An Antibody Fv on the Acyl Carrier Protein of Cellvibrio: Mutations and Their Modelled Contacts

The surface covered by the antibody was a mixed one, made of helices and the loops beside them. Leu33, Ile42, Ala44, Val45, Leu61 and Phe64 gave it a greasy patch, while Arg32, Arg34, Lys68, Glu35 and Asp72 placed charge of both signs close by. The target was the acyl carrier protein of Cellvibrio, a member of the family that carries growing acyl chains during fatty-acid synthesis.

Target sequence: MIHTRDSLLTRIADILQEQFDVEPGSITLDSRLREDLDIDSIDAVNLMIELKSITAKQITLENFHQVKTIGDLIDAILAFLSQENAQGQAAH

The binder was an antibody Fv, a heavy-chain and a light-chain variable domain. Most of its contacts came from the CDRs, the variable loops, called H1 to H3 and L1 to L3. Residues are numbered sequentially along each chain.

Starting heavy-chain and light-chain sequences: VH: QVQLQQSGAELMKPGASVKISCKATGYAFTKYDMAWVKQRPGHGLEWIGEIDPYYGDTNYNEKFKGKATFTADTSSNTAYMQLSSLTSEDSAVYYCARLFWLFLIFDYWGQGTTLTVSS VL: DIQMTQTTSSLSASLGDRVTISCRASQDISNILNWYQQKPDGTVKLLIYYTSNLASGVPSRFSGSGSGTDYSLTISNLEQEDIATYFCQQGYSLPVTFGGGTKLEIK

A model of the two together, with the target as the first chain:
Amino acid sequence: MIHTRDSLLTRIADILQEQFDVEPGSITLDSRLREDLDIDSIDAVNLMIELKSITAKQITLENFHQVKTIGDLIDAILAFLSQENAQGQAAH
Amino acid sequence: QVQLQQSGAELMKPGASVKISCKATGYAFTKYDMAWVKQRPGHGLEWIGEIDPYYGDTNYNEKFKGKATFTADTSSNTAYMQLSSLTSEDSAVYYCARLFWLFLIFDYWGQGTTLTVSS
Amino acid sequence: DIQMTQTTSSLSASLGDRVTISCRASQDISNILNWYQQKPDGTVKLLIYYTSNLASGVPSRFSGSGSGTDYSLTISNLEQEDIATYFCQQGYSLPVTFGGGTKLEIK
């Protein structure tokens, strides 16, 4: 599946609304996970688990190292997917 | 290559105010909160609070509300802590530390600033 | 507030020893427990985050373990540079709290 920033924003917004009760109007690329969306550290661990629906493999704490905003999260997911695609092709 | 450089030692009288600086280099200053930590001899480490340097949001430990005030200057990549109405209880080493919100990790620390308040 | 207790305030060991430093939280902190090293000159660095993850540049002789309320830091093959005070810290809830520290000395 091809992922864009817009399609990832939509998928992440759905997860945040359905699993974490985040108000749809508060979800923007600049929204801070903790300060603006009330995602605490436990929520972040559960969010990484829910993101497997997008990434197929578990995103690690190292992937989350610099994630502060929704935009940062999308960039981390895109970087993770790009790396996984390269490894999958090499395994052939 | 991340470095937090704090201002030098201070000798102050009771009742005065002091401002300690913490200059950040080697990373995007606005991407992380800056935290402040107090250490007195024989006491452990006490979290004072933190500031988001981009939005200016602050969070203070209740023990330090009214004592500490945080500011940040994004043009100079410098965070500041002001301590007011100094007493001998404020004599300590103060650290700035870069705070990553996930798990509240202090991943890089300044060298510490010694404050001595003497009557 | 969550109290963090390091009951051993001072510990002496020999070079090459395996040393374990304990930390207890007053409630379950769901593995959100970090460890710091403070050298005698006052320099502080992160050693371990989220119970068992080594920070960048930390030697593999350091390891962390635990769950619930009980956590530990282990140093295998103790070296001279490990003379320091070690602090645990919970990141589960505000206010952030630290253990009282464990000072490690070499015999």

In the starting model, the heavy-chain H3 loop lay over the greasy patch, with Phe100, Trp101, Leu102 and Phe103 all in contact. Heavy-chain Asp33, Asp52 and Asp57 formed salt bridges with target Arg32 or Lys68, and heavy-chain Lys31 paired with target Asp72. Light-chain Ile32 and Tyr92 touched target Ile42, while light-chain Tyr49 and Tyr50 touched target Leu61.

The structures were computed, and so were the outcomes: each effect came from comparing a prediction model's scores for the interface, with nothing measured. Each trial mutated the parent, meaning the best design up to that point.

Trial 1. Alanine in place of heavy-chain Phe103 was combined with alanine in place of light-chain Leu94. The pair underperformed the parent in silico by a wide margin. Phe103, in H3, had packed against target Ser41, Val45 and Leu61, and its backbone had hydrogen-bonded to Ser41. Leu94, in L3, had no steady contact to lose. The model could not place the mutant with confidence, so no new contacts can be read. Alanine is far smaller than phenylalanine and probably left the greasy patch poorly filled. The parent stayed the same.

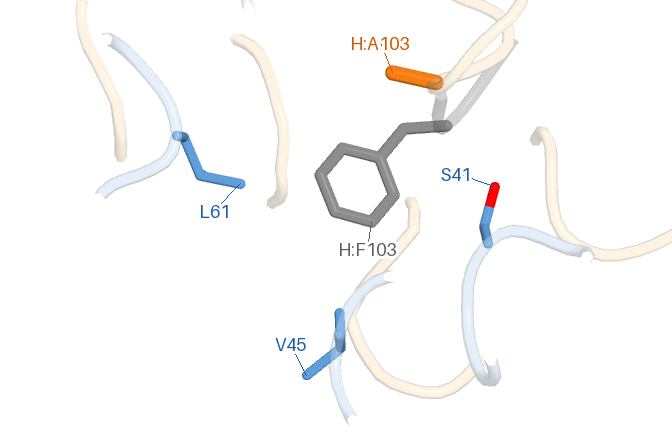
Alanine in place of heavy-chain Phe103, laid onto the earlier design's pose, with the old side chain in gray, the new one in orange and target Ser41, Val45 and Leu61 in blue. Here and below, any dashes link polar atoms that lie close in one sampled model; some don't hold up in repeat predictions, and the text doesn't count them.

Trial 2. Two heavy-chain mutations were made: serine in place of Asp52 and glutamic acid in place of Leu102. The result underperformed heavily in silico. In the parent, Asp52 of H2 formed salt bridges with target Arg32 and Lys68, though it also sat near the like-charged Glu35. Leu102 of H3 packed on Ser41. Once more the predicted placement was unreliable. Serine carries no charge for Arg32 and Lys68, and glutamic acid puts a charge where a greasy side chain had been, so either change could plausibly have hurt. The parent was kept.

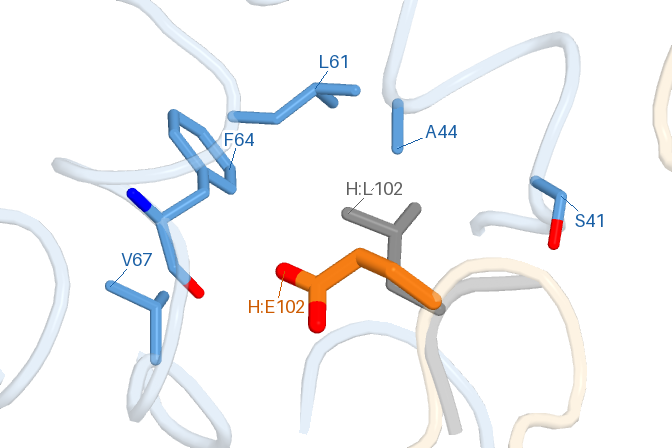
Glutamic acid in place of heavy-chain Leu102, laid onto the earlier design's pose, near target Ser41, Ala44, Leu61, Phe64 and Val67.

Trial 3. Valine in place of heavy-chain Phe103 came with two light-chain mutations, lysine in place of Asn53 and histidine in place of Tyr92. In silico, this trio fell far short of the parent. Phe103 had the contacts described in trial 1. Light-chain Asn53, in L2, made only a glancing contact with target Leu61, and Tyr92, in L3, packed on Ile42. No trustworthy arrangement emerged for the mutant. Valine is greasy but smaller than phenylalanine and has no ring, which may have left the patch underfilled, although the light-chain changes could have contributed. The parent did not change.

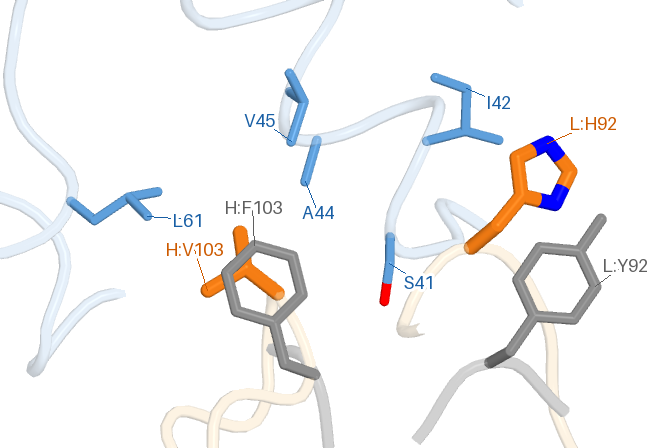
Valine in place of heavy-chain Phe103 and histidine in place of light-chain Tyr92, with target Ser41, Ile42, Ala44, Val45 and Leu61.

Trial 4. Glycine in place of heavy-chain Asp33, serine in place of heavy-chain Leu102 and threonine in place of light-chain Tyr49 were tried together. They underperformed in silico, and the gap was large. Asp33, in H1, had formed a salt bridge with target Lys68 while lying near Glu35. Leu102 had packed on Ser41, and Tyr49, a framework residue outside the CDRs, had packed on Leu61. The model offered no dependable pose. All three replacements were smaller, and the likely cost was lost charge pairing and lost greasy contact, in unknown shares. The parent carried on unchanged.

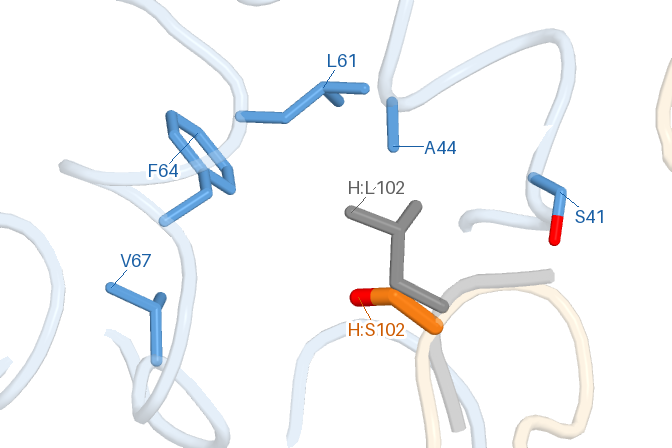
Serine in place of heavy-chain Leu102, laid onto the earlier design's pose, near target Ser41, Ala44, Leu61, Phe64 and Val67.

Trial 5. Valine in place of heavy-chain Asp33 was paired with isoleucine in place of light-chain Tyr49. This design, too, was greatly outperformed by its parent in silico. Both positions had the contacts given in trial 4, and again the mutant's placement was too uncertain to interpret. Valine cannot pair with the positive charge of target Lys68, which may explain part of the loss. Isoleucine kept some greasy bulk at position 49 but not the aromatic ring, and its share cannot be separated. The parent remained in place.

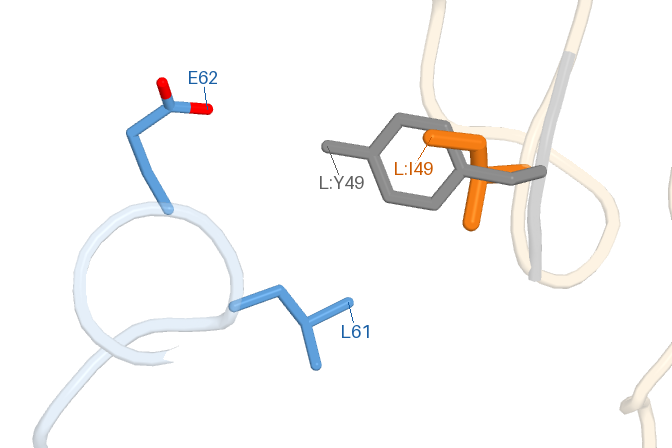
Isoleucine in place of light-chain Tyr49, laid onto the earlier design's pose, near target Leu61 and Glu62.

Trial 6. Glutamine in place of heavy-chain Tyr54, histidine in place of heavy-chain Trp101 and leucine in place of light-chain Ile32 went in together. The combination outperformed the parent in silico, and the binder's pose shifted. Trp101 had packed on target Leu33, Arg34, Ile39 and Ala44, with hydrogen bonds to Arg34 and Val67. His101 kept the backbone bond to Arg34, bonded to Glu35 and packed on Lys68. Gln54, in H2, gained a hydrogen bond to Lys68, and light-chain Leu32, in L1, touched Ser41 as well as Ile42. The new polar side chains probably suited the charged rim better, though no single mutation can be credited. All three were carried into the new parent.

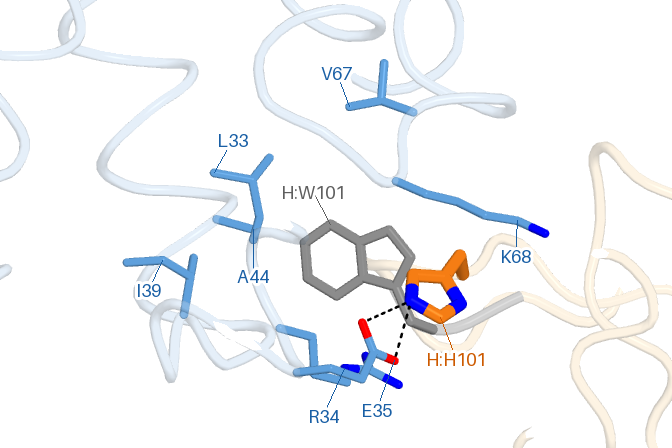
Histidine in place of heavy-chain Trp101, with target Leu33, Arg34, Glu35, Ile39, Ala44, Val67 and Lys68.

Trial 7. Glycine in place of heavy-chain Lys31 was joined by asparagine in place of light-chain Tyr49. The new design underperformed in silico by a plain margin. In the shifted pose, Lys31 packed on target Gln66 and Tyr49 on Glu62. Gly31 and Asn49 made only fleeting contacts. Elsewhere, heavy-chain Gln54 lost its hydrogen bond to Lys68 and heavy-chain Tyr55 came away from Arg32. Both replacements were smaller, so lost contact area is a reasonable inference. The parent from trial 6 stood.

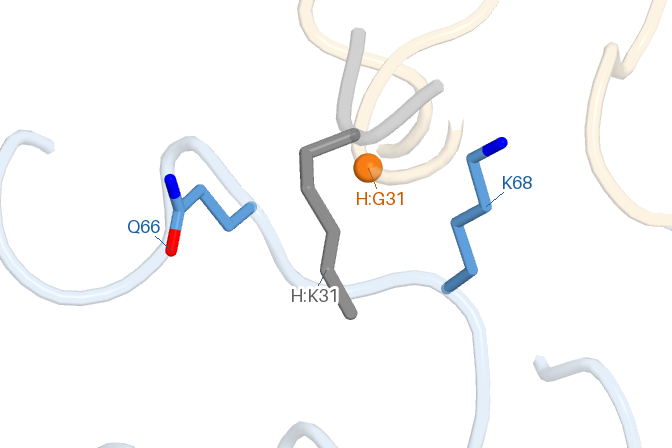
Glycine in place of heavy-chain Lys31, with target Gln66 and Lys68.

Trial 8. The heavy chain received arginine in place of Lys31 and alanine in place of Leu102. Performance in silico dropped far below the parent's. Lys31 had packed on target Gln66. Leu102 now packed on Leu33, Ala44 and Val67, and its backbone hydrogen-bonded to Ser41. The mutant could not be positioned with any certainty. Arginine preserved the positive charge, whereas alanine removed most of leucine's greasy bulk, so the second change may have cost more, but the trial did not separate them. The parent was retained.

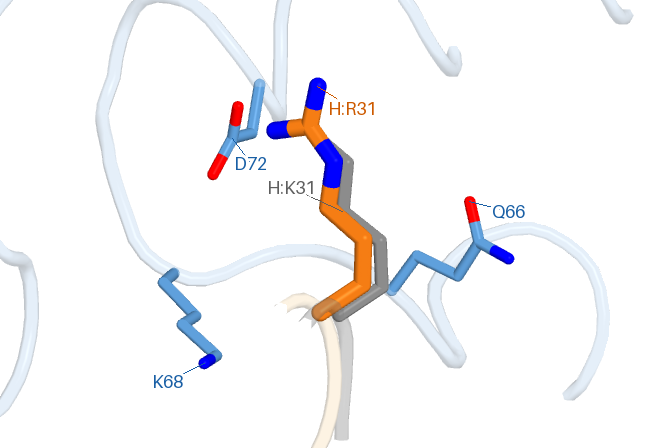
Arginine in place of heavy-chain Lys31, laid onto the earlier design's pose, near target Gln66, Lys68 and Asp72.

Trial 9. Phenylalanine in place of heavy-chain Tyr32 was combined with alanine in place of light-chain Tyr92 and tyrosine in place of light-chain Leu94. In silico the trio performed level with the parent. Phe32, in H1, still packed on target His65 and Gln66 but lost tyrosine's hydrogen bond to His65. Ala92 still touched Ile42, and Tyr94 gained contact with Arg34. Away from the mutations, the salt bridge from heavy-chain Glu50 to Arg34 disappeared. Gains and losses may simply have balanced. None of the mutations was carried forward.

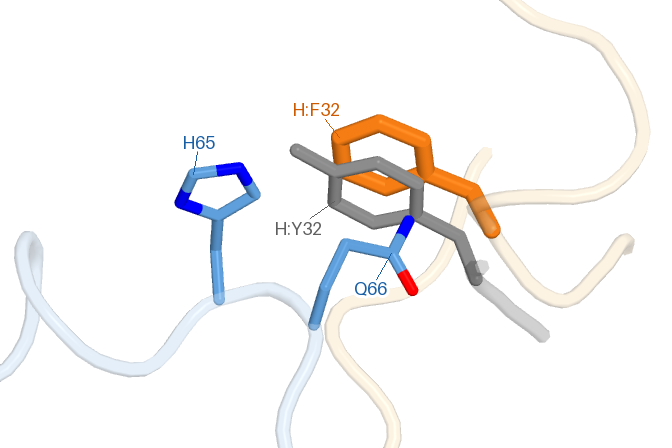
Phenylalanine in place of heavy-chain Tyr32, with target His65 and Gln66.

Trial 10. Glutamic acid in place of heavy-chain Tyr55 and glutamine in place of heavy-chain His101 were tested next. They underperformed the parent in silico by a great deal. Tyr55, in H2, had packed on target Arg32, and His101 had bonded to Arg34 and Glu35 while packing on Lys68. The model had no firm placement for the mutant. Glutamic acid could in principle have paired with Arg32, so simple charge matching does not account for the result, and the contacts leave it unexplained. The parent was unaltered.

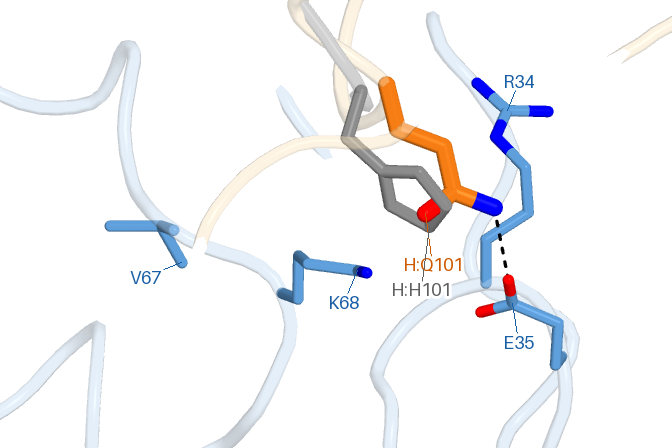
Glutamine in place of heavy-chain His101, with target Arg34, Glu35, Val67 and Lys68.

Trial 11. Two light-chain mutations were paired, proline in place of Ser30 and alanine in place of Tyr92. Together they outperformed the parent in silico. Ser30, in L1, had only brushed target Ile42, whereas Pro30 packed on it. Ala92 kept the contact with Ile42 that Tyr92 had made. Proline's nonpolar surface probably suited Ile42 better than serine's hydroxyl did. Ala92 had also been part of the level result in trial 9, which points tentatively to Pro30 without isolating it. Both mutations joined the parent.

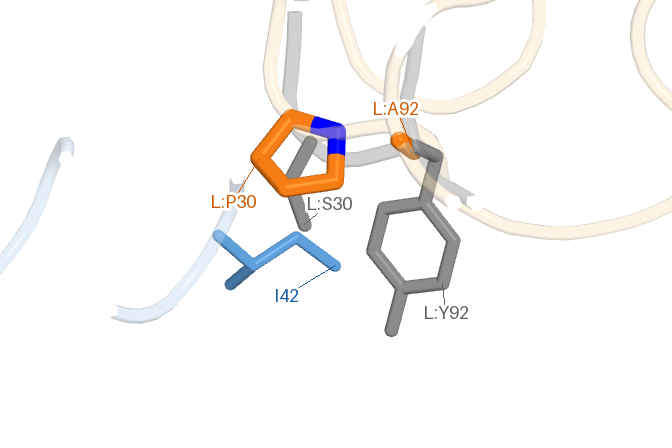
Alanine in place of light-chain Tyr92 and proline in place of light-chain Ser30, with target Ile42.

Trial 12. Three heavy-chain mutations came together: phenylalanine in place of Tyr32, isoleucine in place of Phe100 and methionine in place of Phe106. This version underperformed in silico, clearly but not drastically. Phe32 again lost the hydrogen bond to target His65. Ile100 kept its contact with His65 and added Leu61, while position 106 had no steady contact before or after. Nearby, heavy-chain Phe103 lost Ala44 and Leu61 and gained Ile59, and heavy-chain Leu102 lost Leu33. The absence of an aromatic ring at position 100 may have disturbed the H3 packing. The parent from trial 11 continued.

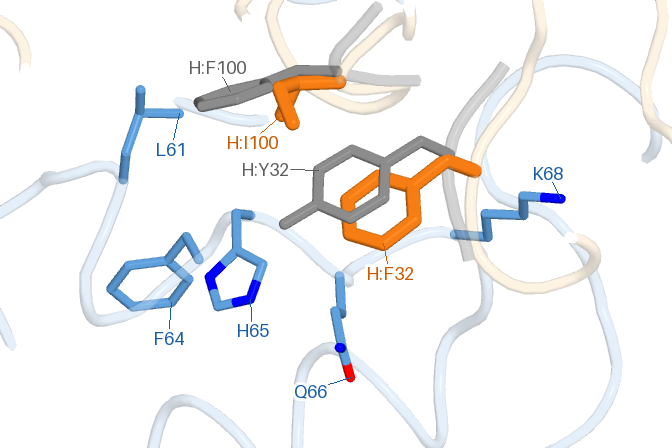
Phenylalanine in place of heavy-chain Tyr32 and isoleucine in place of heavy-chain Phe100, with target Leu61, Phe64, His65, Gln66 and Lys68.

Trial 13. Isoleucine in place of heavy-chain Phe100 returned, this time with isoleucine in place of light-chain Val96. Again the parent was plainly ahead in silico. Ile100 touched target Leu61 and His65, as before, and light-chain position 96 made no steady contact in either form. Heavy-chain Asp52 gained a salt bridge with Arg32, but heavy-chain Lys31 lost Gln66, and Leu102 exchanged Leu33 for Met48. Since position 96 was silent, the loss probably traces to the missing ring at position 100, though the pair was never split. The parent was not replaced.

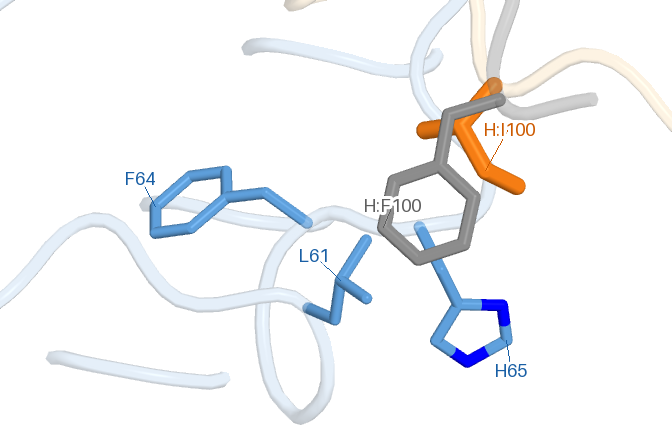
Isoleucine in place of heavy-chain Phe100, with target Leu61, Phe64 and His65.

Trial 14. The light chain took arginine in place of Pro30 and lysine in place of Tyr50. The double mutant underperformed in silico by a wide margin, and its pose shifted. Arg30 formed salt bridges with target Asp40 and Asp43. Tyr50, in L2, had packed on Val45 and Leu61, but Lys50 made only slight contact with Val45. On the heavy chain, Tyr32 lost its hydrogen bond to His65 and Lys31 lost Gln66. A charged lysine is a poor match for greasy Val45 and Leu61, and the new salt bridges evidently did not make up the difference. The parent held.

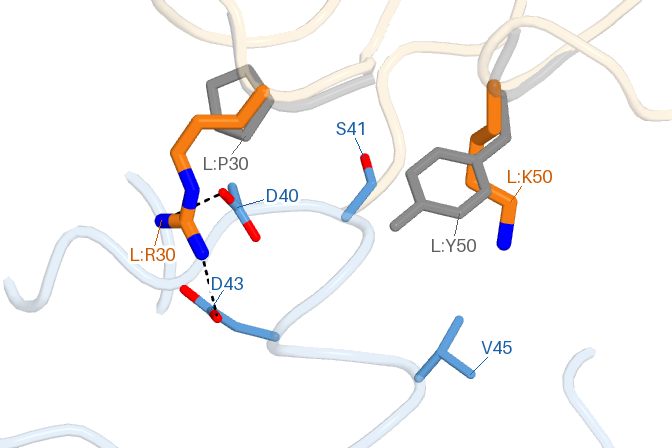
Arginine in place of light-chain Pro30 and lysine in place of light-chain Tyr50, with the old binder laid onto the new pose and target Asp40, Ser41, Asp43 and Val45 shown.

Trial 15. Leucine in place of heavy-chain Tyr32 was coupled with isoleucine in place of heavy-chain His101. The pair outperformed its parent in silico. Tyr32 had bonded to target His65 and packed on it and Gln66, yet Leu32 made no steady contact. Ile101 gave up histidine's hydrogen bond to Glu35, kept the backbone bond to Arg34, and packed on Arg34, Glu35 and Lys68. Heavy-chain Asp52 gained a salt bridge with Arg32, and heavy-chain Phe100 now packed on Gln66. The greasy bulk of Ile101 may have helped this crowded stretch, but the contacts do not settle how the two mutations shared the gain. Both entered the new parent.

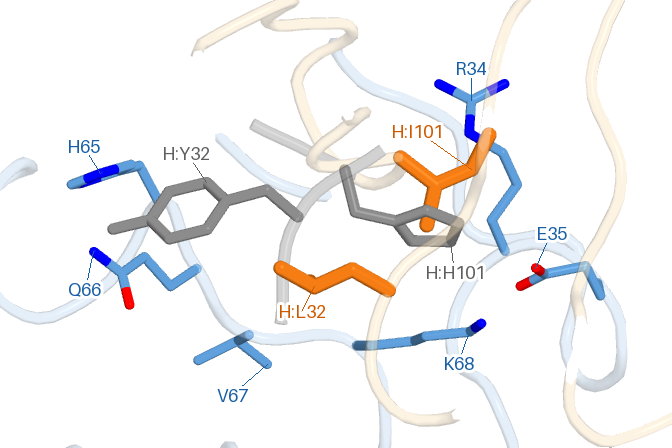
Isoleucine in place of heavy-chain His101 and leucine in place of heavy-chain Tyr32, with target Arg34, Glu35, His65, Gln66, Val67 and Lys68.

Trial 16. Isoleucine in place of heavy-chain Phe100 was combined with histidine in place of heavy-chain Ile101. In silico the design trailed its parent by a large margin. Ile100 exchanged target Gln66 for Leu61 while keeping His65. His101 regained the hydrogen bond to Glu35 but lost the backbone bond to Arg34. Heavy-chain Phe103 and Ile105, along with light-chain Tyr49, all came away from His65. Losing the aromatic ring at position 100 probably weakened the packing around His65, with the change at 101 an inseparable partner. The parent was left as it was.

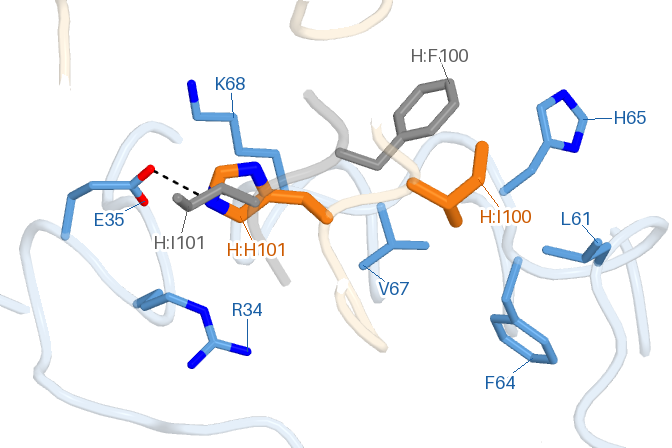
Histidine in place of heavy-chain Ile101 and isoleucine in place of heavy-chain Phe100, with target Arg34, Glu35, Leu61, Phe64, His65, Val67 and Lys68.

The best design overall was therefore the one from trial 15. It carried heavy-chain Leu32, Gln54 and Ile101 and light-chain Pro30, Leu32 and Ala92. It outperformed the starting design in silico by a wide margin, with a confidently predicted interface.

Final heavy-chain and light-chain sequences: VH: QVQLQQSGAELMKPGASVKISCKATGYAFTKLDMAWVKQRPGHGLEWIGEIDPQYGDTNYNEKFKGKATFTADTSSNTAYMQLSSLTSEDSAVYYCARLFILFLIFDYWGQGTTLTVSS VL: DIQMTQTTSSLSASLGDRVTISCRASQDIPNLLNWYQQKPDGTVKLLIYYTSNLASGVPSRFSGSGSGTDYSLTISNLEQEDIATYFCQQGASLPVTFGGGTKLEIK

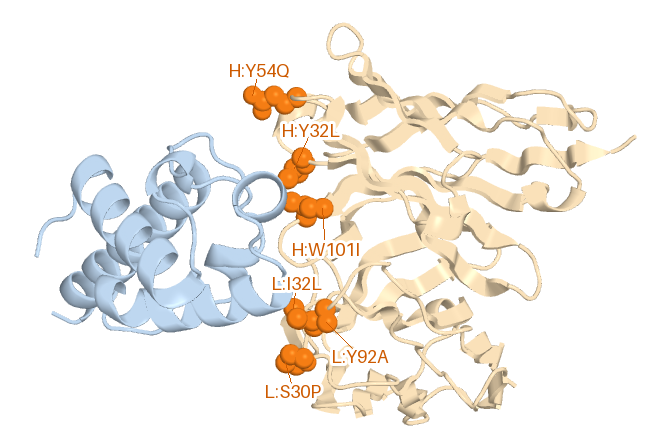
The whole final complex, with the target in pale blue, the binder in pale orange and the side chains that differ from the start as orange spheres.

What this target wants from a binder, as far as the predictions show, is a greasy H3 loop flanked by acidic side chains. They favor leucine at heavy-chain 102 and phenylalanine at 103, which together covered target Leu33, Ala44, Val45, Leu61, Phe64 and Val67. Every smaller or charged replacement there belonged to a design that lost heavily, though always in company. They favor an aromatic residue at heavy-chain 100, beside His65, since isoleucine sat in a losing design all three times. At 101, isoleucine appeared in the best design, while histidine and glutamine gave mixed or poor company.

Around the rim, the predictions favor aspartic acid at heavy-chain 33 and 52, facing target Arg32 and Lys68 despite nearby Glu35. Asp57 also paired with Arg32 but was never varied. Tyr55 appears worth keeping against Arg32. Lys31 is less certain: both replacements lost, yet it had no listed contact in the final model.

On the light chain, they favor nonpolar side chains at 30 and 32 near Ile42, and tyrosine at 49 and 50. Alanine sufficed at 92. Heavy-chain position 32 looked tolerant, as its hydrogen bond to His65 could be lost without a drop. The main things to avoid are small or charged side chains facing the greasy patch, and trusting a new salt bridge to repay lost packing.